Side-chain preferences of a nanobody designed against a CHASE3 domain-containing protein

The target was a CHASE3 domain-containing protein from Cytobacillus praedii, possibly a single domain of it. Its site was a largely helical surface on which acidic residues lay among aliphatic ones.

Target sequence: MTGTPVCWTKMFKSFLSFKDFKEDLMIESDGIRGYLLSGDSIYLTDYDMARKRLHQRIEELMKTTVDNDAKQIVTELRNLHTNFEDISDSAIKFKITNNEAS

Starting nanobody sequence: QVQLVESGGGLVRTGGSLRLSCAASGSSLSNYTVKWYRQAPGLQREWIATIWSERVIAYASSVEGRFTGSRENEETVYLYLNNLEPEDTAVYYCEVYDAKRKRSYWGQGTQVTVSS

The two are predicted to dock like this:
Amino acid sequence: MTGTPVCWTKMFKSFLSFKDFKEDLMIESDGIRGYLLSGDSIYLTDYDMARKRLHQRIEELMKTTVDNDAKQIVTELRNLHTNFEDISDSAIKFKITNNEAS
Amino acid sequence: QVQLVESGGGLVRTGGSLRLSCAASGSSLSNYTVKWYRQAPGLQREWIATIWSERVIAYASSVEGRFTGSRENEETVYLYLNNLEPEDTAVYYCEVYDAKRKRSYWGQGTQVTVSS
């Protein structure tokens, strides 16, 4: 998938507009937020399931994206998601510790 | 249903080390949060560690720095107990929590005794 700047923009928006990818992003962020607000582990289950599926979708994009500019954007997406996971892991640890210490 | 077995307890001297295991039979622990508790006779059960993932492990302040949790395979979770003191003497339990059903599954416990 290569092309002009307009074509590359449409390709990237098409990937991000896929219902499954967008749904996993929403489930992931809602899951971590719901867990941090409530302490209910069901939200953490939702977060982890969506996180794993999103890992798979990003890796599939890395493998199937041939355009260098598009691949750079997918690389940035992977880096942003990794950073989100690191922040989320830290927040989860603090929430667990505070709930259990009381 | 998940059946859990703790093992690895025993008698050690102060400053000694033990490795506790929490193993599931008939299912994987990879999708469950595993918690460790301990209970000395006549005392409340005390939370000591939660192993949510190989990267996210929380500890009670009483054991942090001395105890280390680990997920080494899909069926077994470990708790490494180092620099043990007599106050660590207790029955140690693992718990697996099923968040969808809001149900806990417990092992029968493994005794840790730390002598002076």

The site comprised two stretches of the target, from D40 to R51 and from E85 to A101. Residues were numbered sequentially along each chain, without an antibody scheme. Every structure and outcome described here was a computed view of the interface, and none was measured in a laboratory. Each mutant was made from the working design, the best nanobody up to that point, and compared with it.

The first mutant was R55K+V56Y+I57Y+K102H. Binder R55 had formed salt bridges with target D86 and D89, and binder K102 with target D40. Binder V56 had rested on target D89, I92 and K93, the last of which binder I57 grazed. The prediction was a regression. No reliable pose emerged, so no single replacement could be blamed.

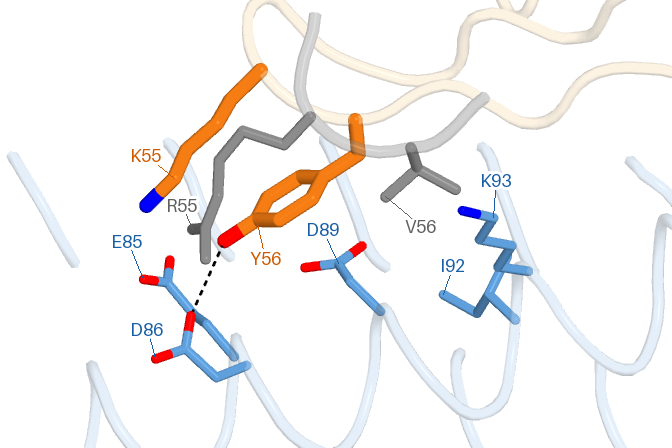
V56Y and R55K near target D86, D89, I92 and K93, with old side chains in gray, new ones in orange and target residues in blue. Only one of the repeated predictions is pictured each time, with dashes for its possible hydrogen bonds; the text counts only contacts that most of the models share.

W52F replaced a CDR2 tryptophan that lay against target L44, Y47, D48 and I92. Predicted binding grew stronger, and this mutant became the working design. The phenylalanine retained only target L44 and D48, and binder K102 lost its salt bridge. The contacts did not explain the gain, although a smaller ring may have fitted more easily.

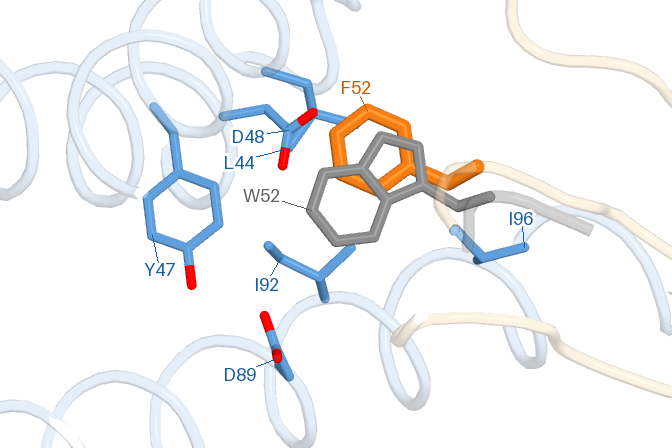
W52F beside target L44, Y47, D48 and I92.

T50R altered a threonine resting on target I96. It was predicted to lower affinity and was set aside. The arginine kept that contact and added a salt bridge to target E100, while binder A99 left target I42. Placing a charge beside a hydrophobic residue probably cost more than the ion pair returned.

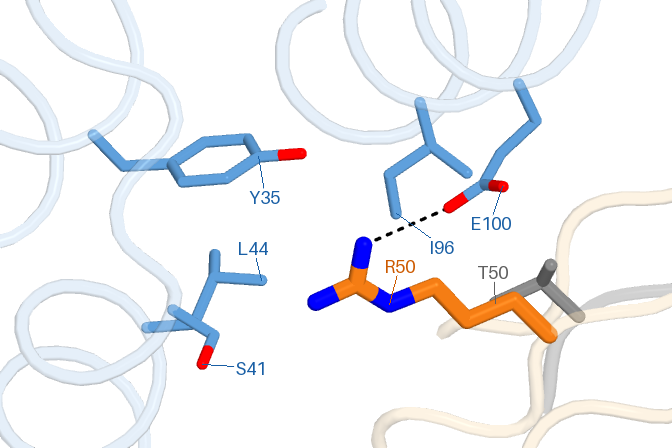
T50R with target L44, I96 and E100.

In T50K+I57E+A58F, the original threonine and alanine had both contacted target I96, and the isoleucine had brushed target K93. Modelled binding went down sharply, leaving no dependable pose. Charge at binder position 50 or crowding at 58 may have contributed.

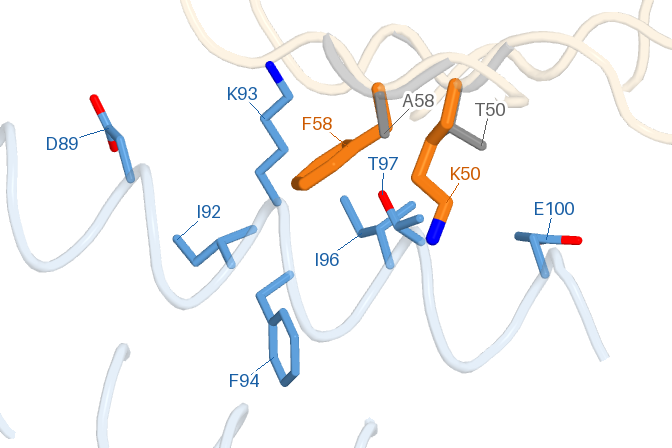
A58F and T50K, laid onto the earlier design's pose, near target K93, I96, T97 and E100.

The binder was next changed by S53F+R55T+I57L+A99P. The serine and isoleucine had lightly touched target D48 and K93, respectively, the arginine had paired with target D86 and D89, and the alanine had met target S41 and I42. A large predicted impairment followed. The complex was too uncertain to interpret, though threonine could not have preserved the salt bridges.

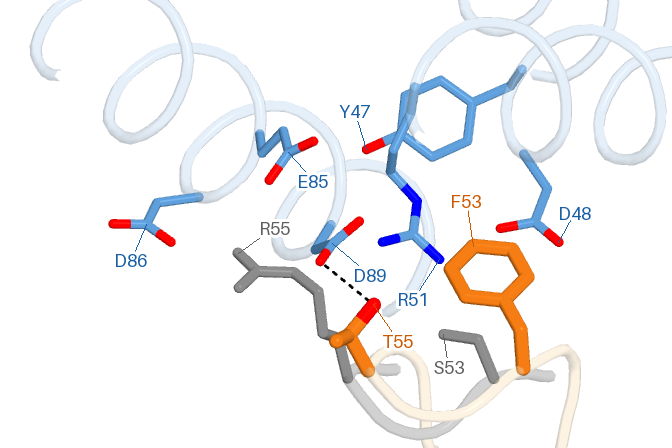
R55T and S53F near target D48, R51, D86 and D89.

F52T+R55K+Y97M replaced the ring on target L44 and D48, the arginine bridging target D86 and D89, and a tyrosine on target S41. The computed result was a severe regression without a credible pose. Loss of aromatic packing and lysine's more limited hydrogen bonding were both plausible causes.

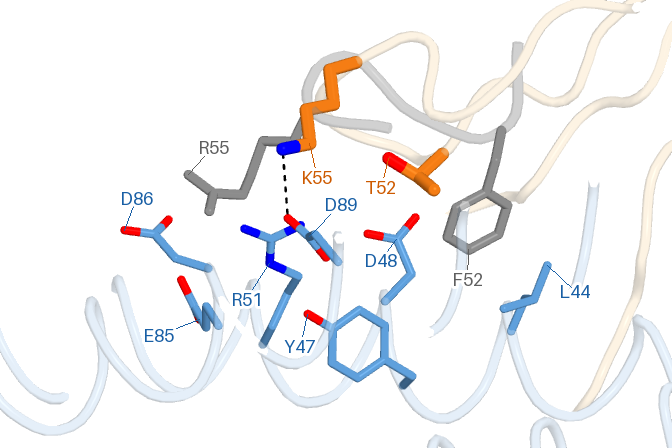
R55K and F52T with target L44, D48, D86 and D89.

R55Q changed only the arginine, which paired with target D86 and D89 but also lay near the positive charge of target R51. Predicted binding weakened. The glutamine scarcely reached target D89, although binder F52 gained contact with target Y47. The salt bridges apparently outweighed any repulsion that the arginine experienced.

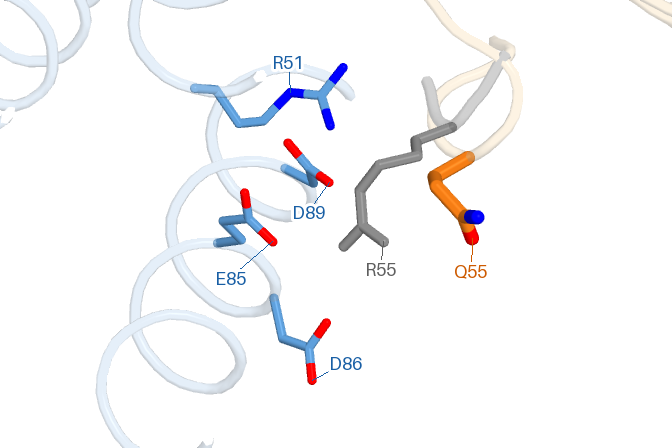
R55Q among target R51, E85, D86 and D89.

F52Y+V56I modified the ring on target L44 and D48 and a valine now lying on target D89 and K93. It was predicted to leave affinity about the same and was not adopted. The tyrosine kept the packing and hydrogen-bonded to the backbone of target L44 and T45, while the isoleucine met target D89 and I92. Binder W47 reached target T97, and binder K102 regained target D40. Why these additions brought no net benefit was unclear.

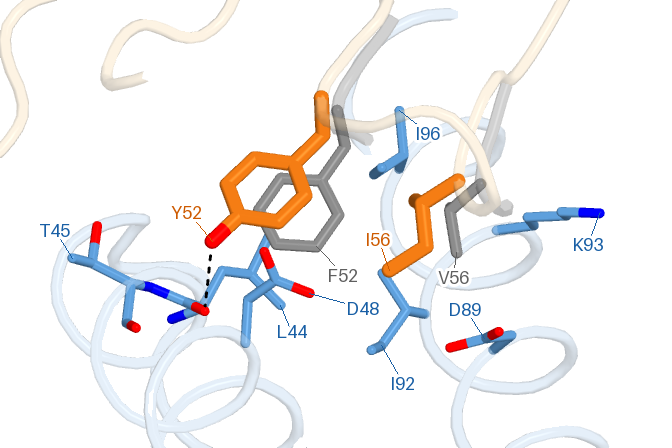
V56I and F52Y beside target L44, T45, D48, D89 and I92.

T50I+F52M+R55H+I57K altered CDR2 residues that had contacted, in order, target I96, target L44 and D48, target D86 and D89, and, marginally, target K93. Expected binding fell steeply, and the nanobody could not be placed reliably. Removal of the arginine, unfavorable on its own in R55Q, probably contributed.

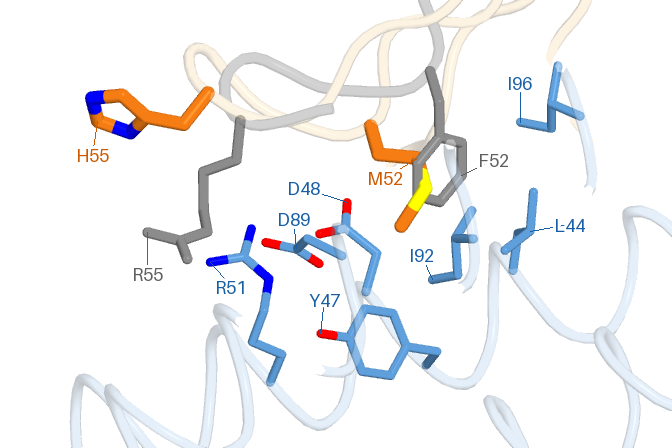
F52M and R55H near target L44, D48, R51 and D89.

V56I+K102R changed the valine on target D89 and K93 and a CDR3 lysine that had no steady partner. Predicted binding was enhanced, and both replacements joined W52F in the working design. The isoleucine lay on target D89 and I92, and the arginine formed a salt bridge with target D40. Binder W47 and F52 gained target T97 and T45, respectively, while binder A99 lost target I42. Fuller hydrophobic packing and the restored ion pair could each have helped.

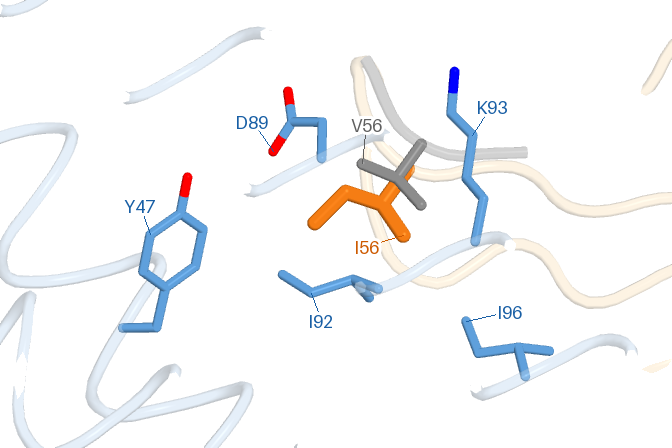
V56I with target D89, I92 and K93.

A99P replaced a CDR3 alanine resting on target S41. The prediction was essentially no change, and the working design was retained. Proline made the same contact, and binder I56 reached target Y47. Binder E54 paired with target K52 but also approached the negative charge of target D48, effects that may have offset each other.

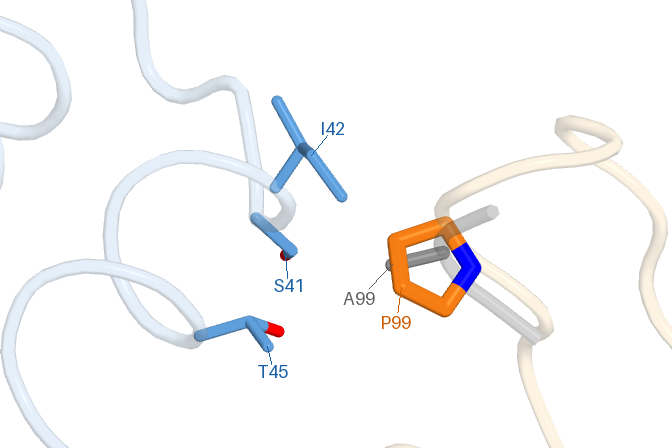
A99P beside target S41, I42 and T45.

I56T+I57L altered one isoleucine seated on target D89 and I92 and another that skimmed target K93. Modelled binding strength shrank greatly. The threonine hydrogen-bonded to target D89 and still touched target I92, while the leucine remained peripheral. Binder F52 lost target T45, and binder E54 paired with target R51 and K52 while nearing target D48. The new polar contacts may have been poor compensation for nonpolar bulk at position 56, although an effect of the leucine could not be excluded.

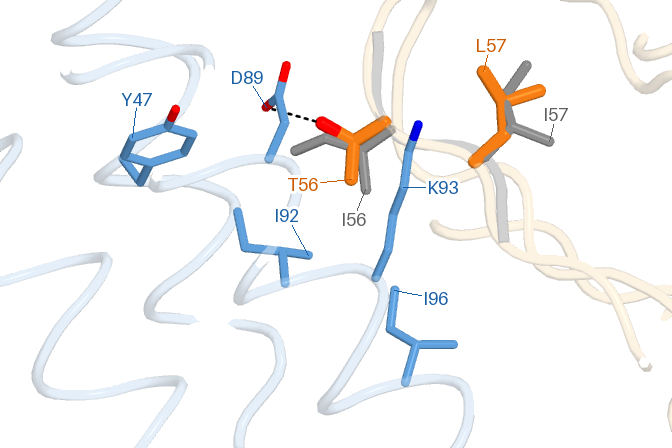
I56T and I57L near target D89, I92 and K93.

K35Q+I56F+A58Q replaced a lysine paired with target E100, the isoleucine on target D89 and I92, and the alanine on target I96. It was predicted to lower affinity markedly and yielded no trustworthy pose. The missing charge or the enlarged side chains could have been responsible.

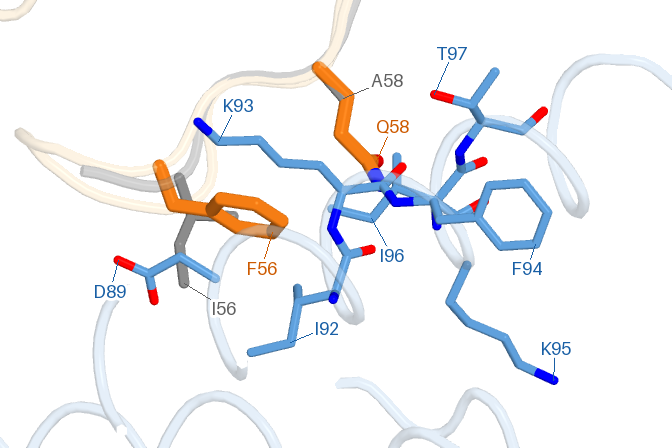
A58Q and I56F, laid onto the earlier design's pose, with target D89, I92, K93 and I96.

In T33I+S53N+A99P, the original threonine had lacked a steady contact, the serine had grazed target D48, and the alanine had rested on target S41. Predicted binding went up, and all three replacements were carried forward. The asparagine hydrogen-bonded to target D48, the proline stayed on target S41, and the isoleucine just reached that same serine. Binder E54 also paired with target R51. Since A99P alone had been neutral, the gain probably required at least one of the other replacements, with the new hydrogen bond a plausible source.

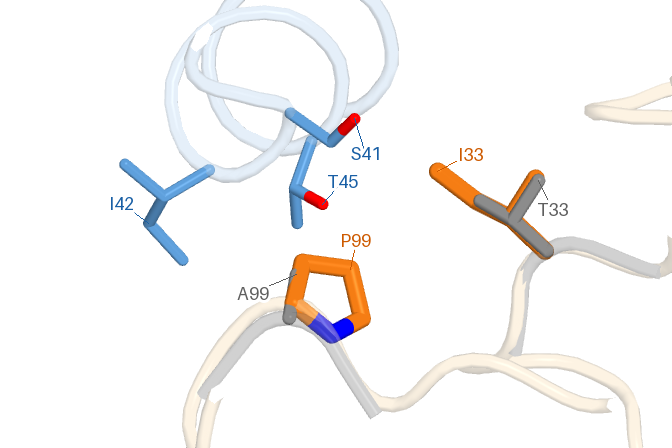
A99P and T33I near target S41, I42 and T45.

R103V changed a CDR3 arginine that made no lasting contact with the target. Little net effect on computed binding followed, and the replacement was not kept. The valine was equally detached, suggesting that this position lay outside the interface.

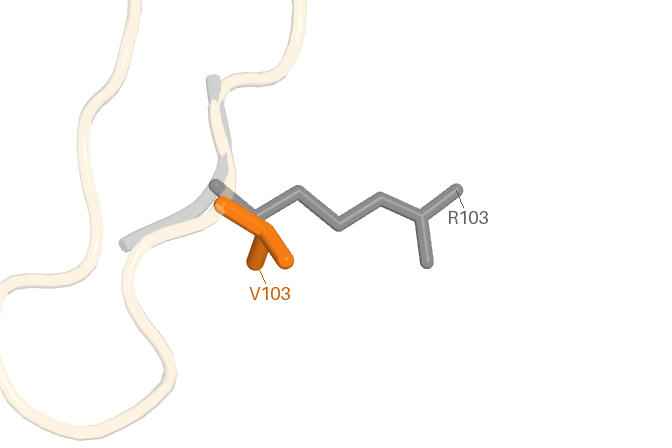
R103V, with no target residue close enough to be drawn.

F52V+Y59W+P99K+R102Y replaced the ring on target L44, T45 and D48, a tyrosine brushing target T97, the proline on target S41, and the arginine paired with target D40. The prediction was a major regression. The valine lost target T45, the tryptophan stayed marginal, the lysine lay on target T45 and M49, and the new tyrosine met target I42. Binder I33, N53 and Y97 gained packing, while binder W47 lost target T97. The added contacts apparently could not make up for the lost ring and salt bridge, though neither loss was isolated.

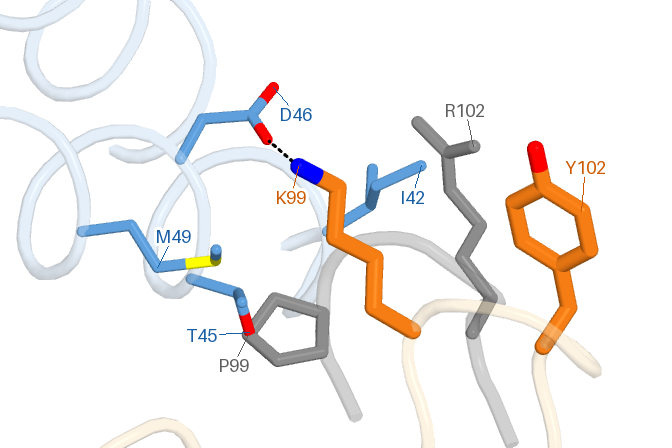
P99K and R102Y, with the old binder laid onto the new pose, near target I42, T45 and M49.

N31D+T50F+D98N+K100R altered the threonine on target I96, a lysine on target I42, and two binder residues, N31 and D98, without steady partners. Predicted binding strengthened, and the mutant became the working design. The phenylalanine spanned target L44, I96 and E100, and binder K35 added packing against target E100. The arginine kept target I42, while positions 31 and 98 remained unengaged. A ring joining both stretches of the site was the likeliest explanation, but T50F was never examined alone.

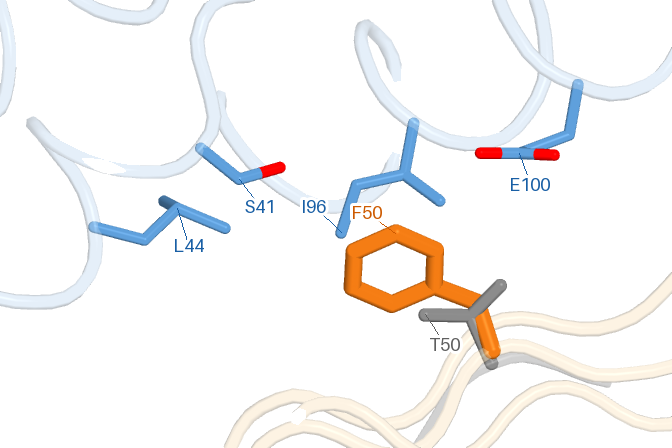
T50F among target S41, L44, I96 and E100.

This design was the best overall and was predicted to bind far better than the starting nanobody, with a confidently modelled interface. It carried N31D+T33I+T50F+W52F+S53N+V56I+D98N+A99P+K100R+K102R.

Final nanobody sequence: QVQLVESGGGLVRTGGSLRLSCAASGSSLSDYIVKWYRQAPGLQREWIAFIFNERIIAYASSVEGRFTGSRENEETVYLYLNNLEPEDTAVYYCEVYNPRRRRSYWGQGTQVTVSS

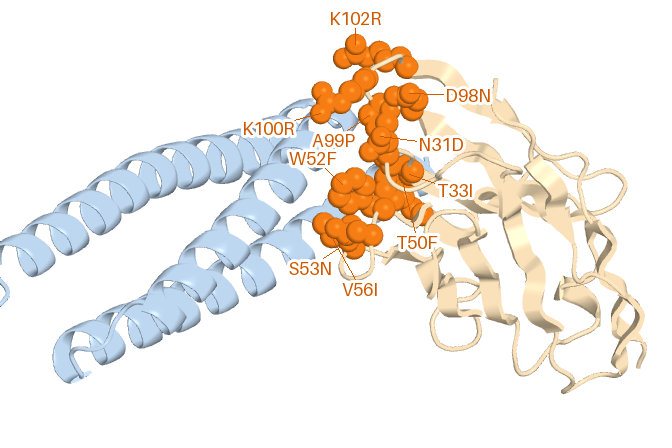
The whole final complex, with the target in pale blue, the binder in pale orange and side chains that differ from the start as orange spheres.

Taken together, the predictions favored a nonpolar CDR2 center flanked by positive charges. The center comprised phenylalanine at binder position 50 against target L44 and I96, phenylalanine in preference to tryptophan at 52 against target L44, T45 and D48, isoleucine at 56 against target D89 and I92, and a small alanine at 58 against target I96. Around it, binder R55 paired with target D86 and D89, binder K35 with target E100, and binder R102 with target D40. Binder N53 supplied a hydrogen bond to target D48, binder W47 covered target T97 and E100, and binder P99 and R100 covered the patch at target S41 and I42.

Single replacements supported phenylalanine at 52 and arginine at 55 most directly, and argued against arginine at 50. Less certainly, because the changes came in combination, the predictions also disfavored nonaromatic residues at 52, polar or aromatic residues at 56, larger residues at 58, and loss of the positive charge at 35 or 102.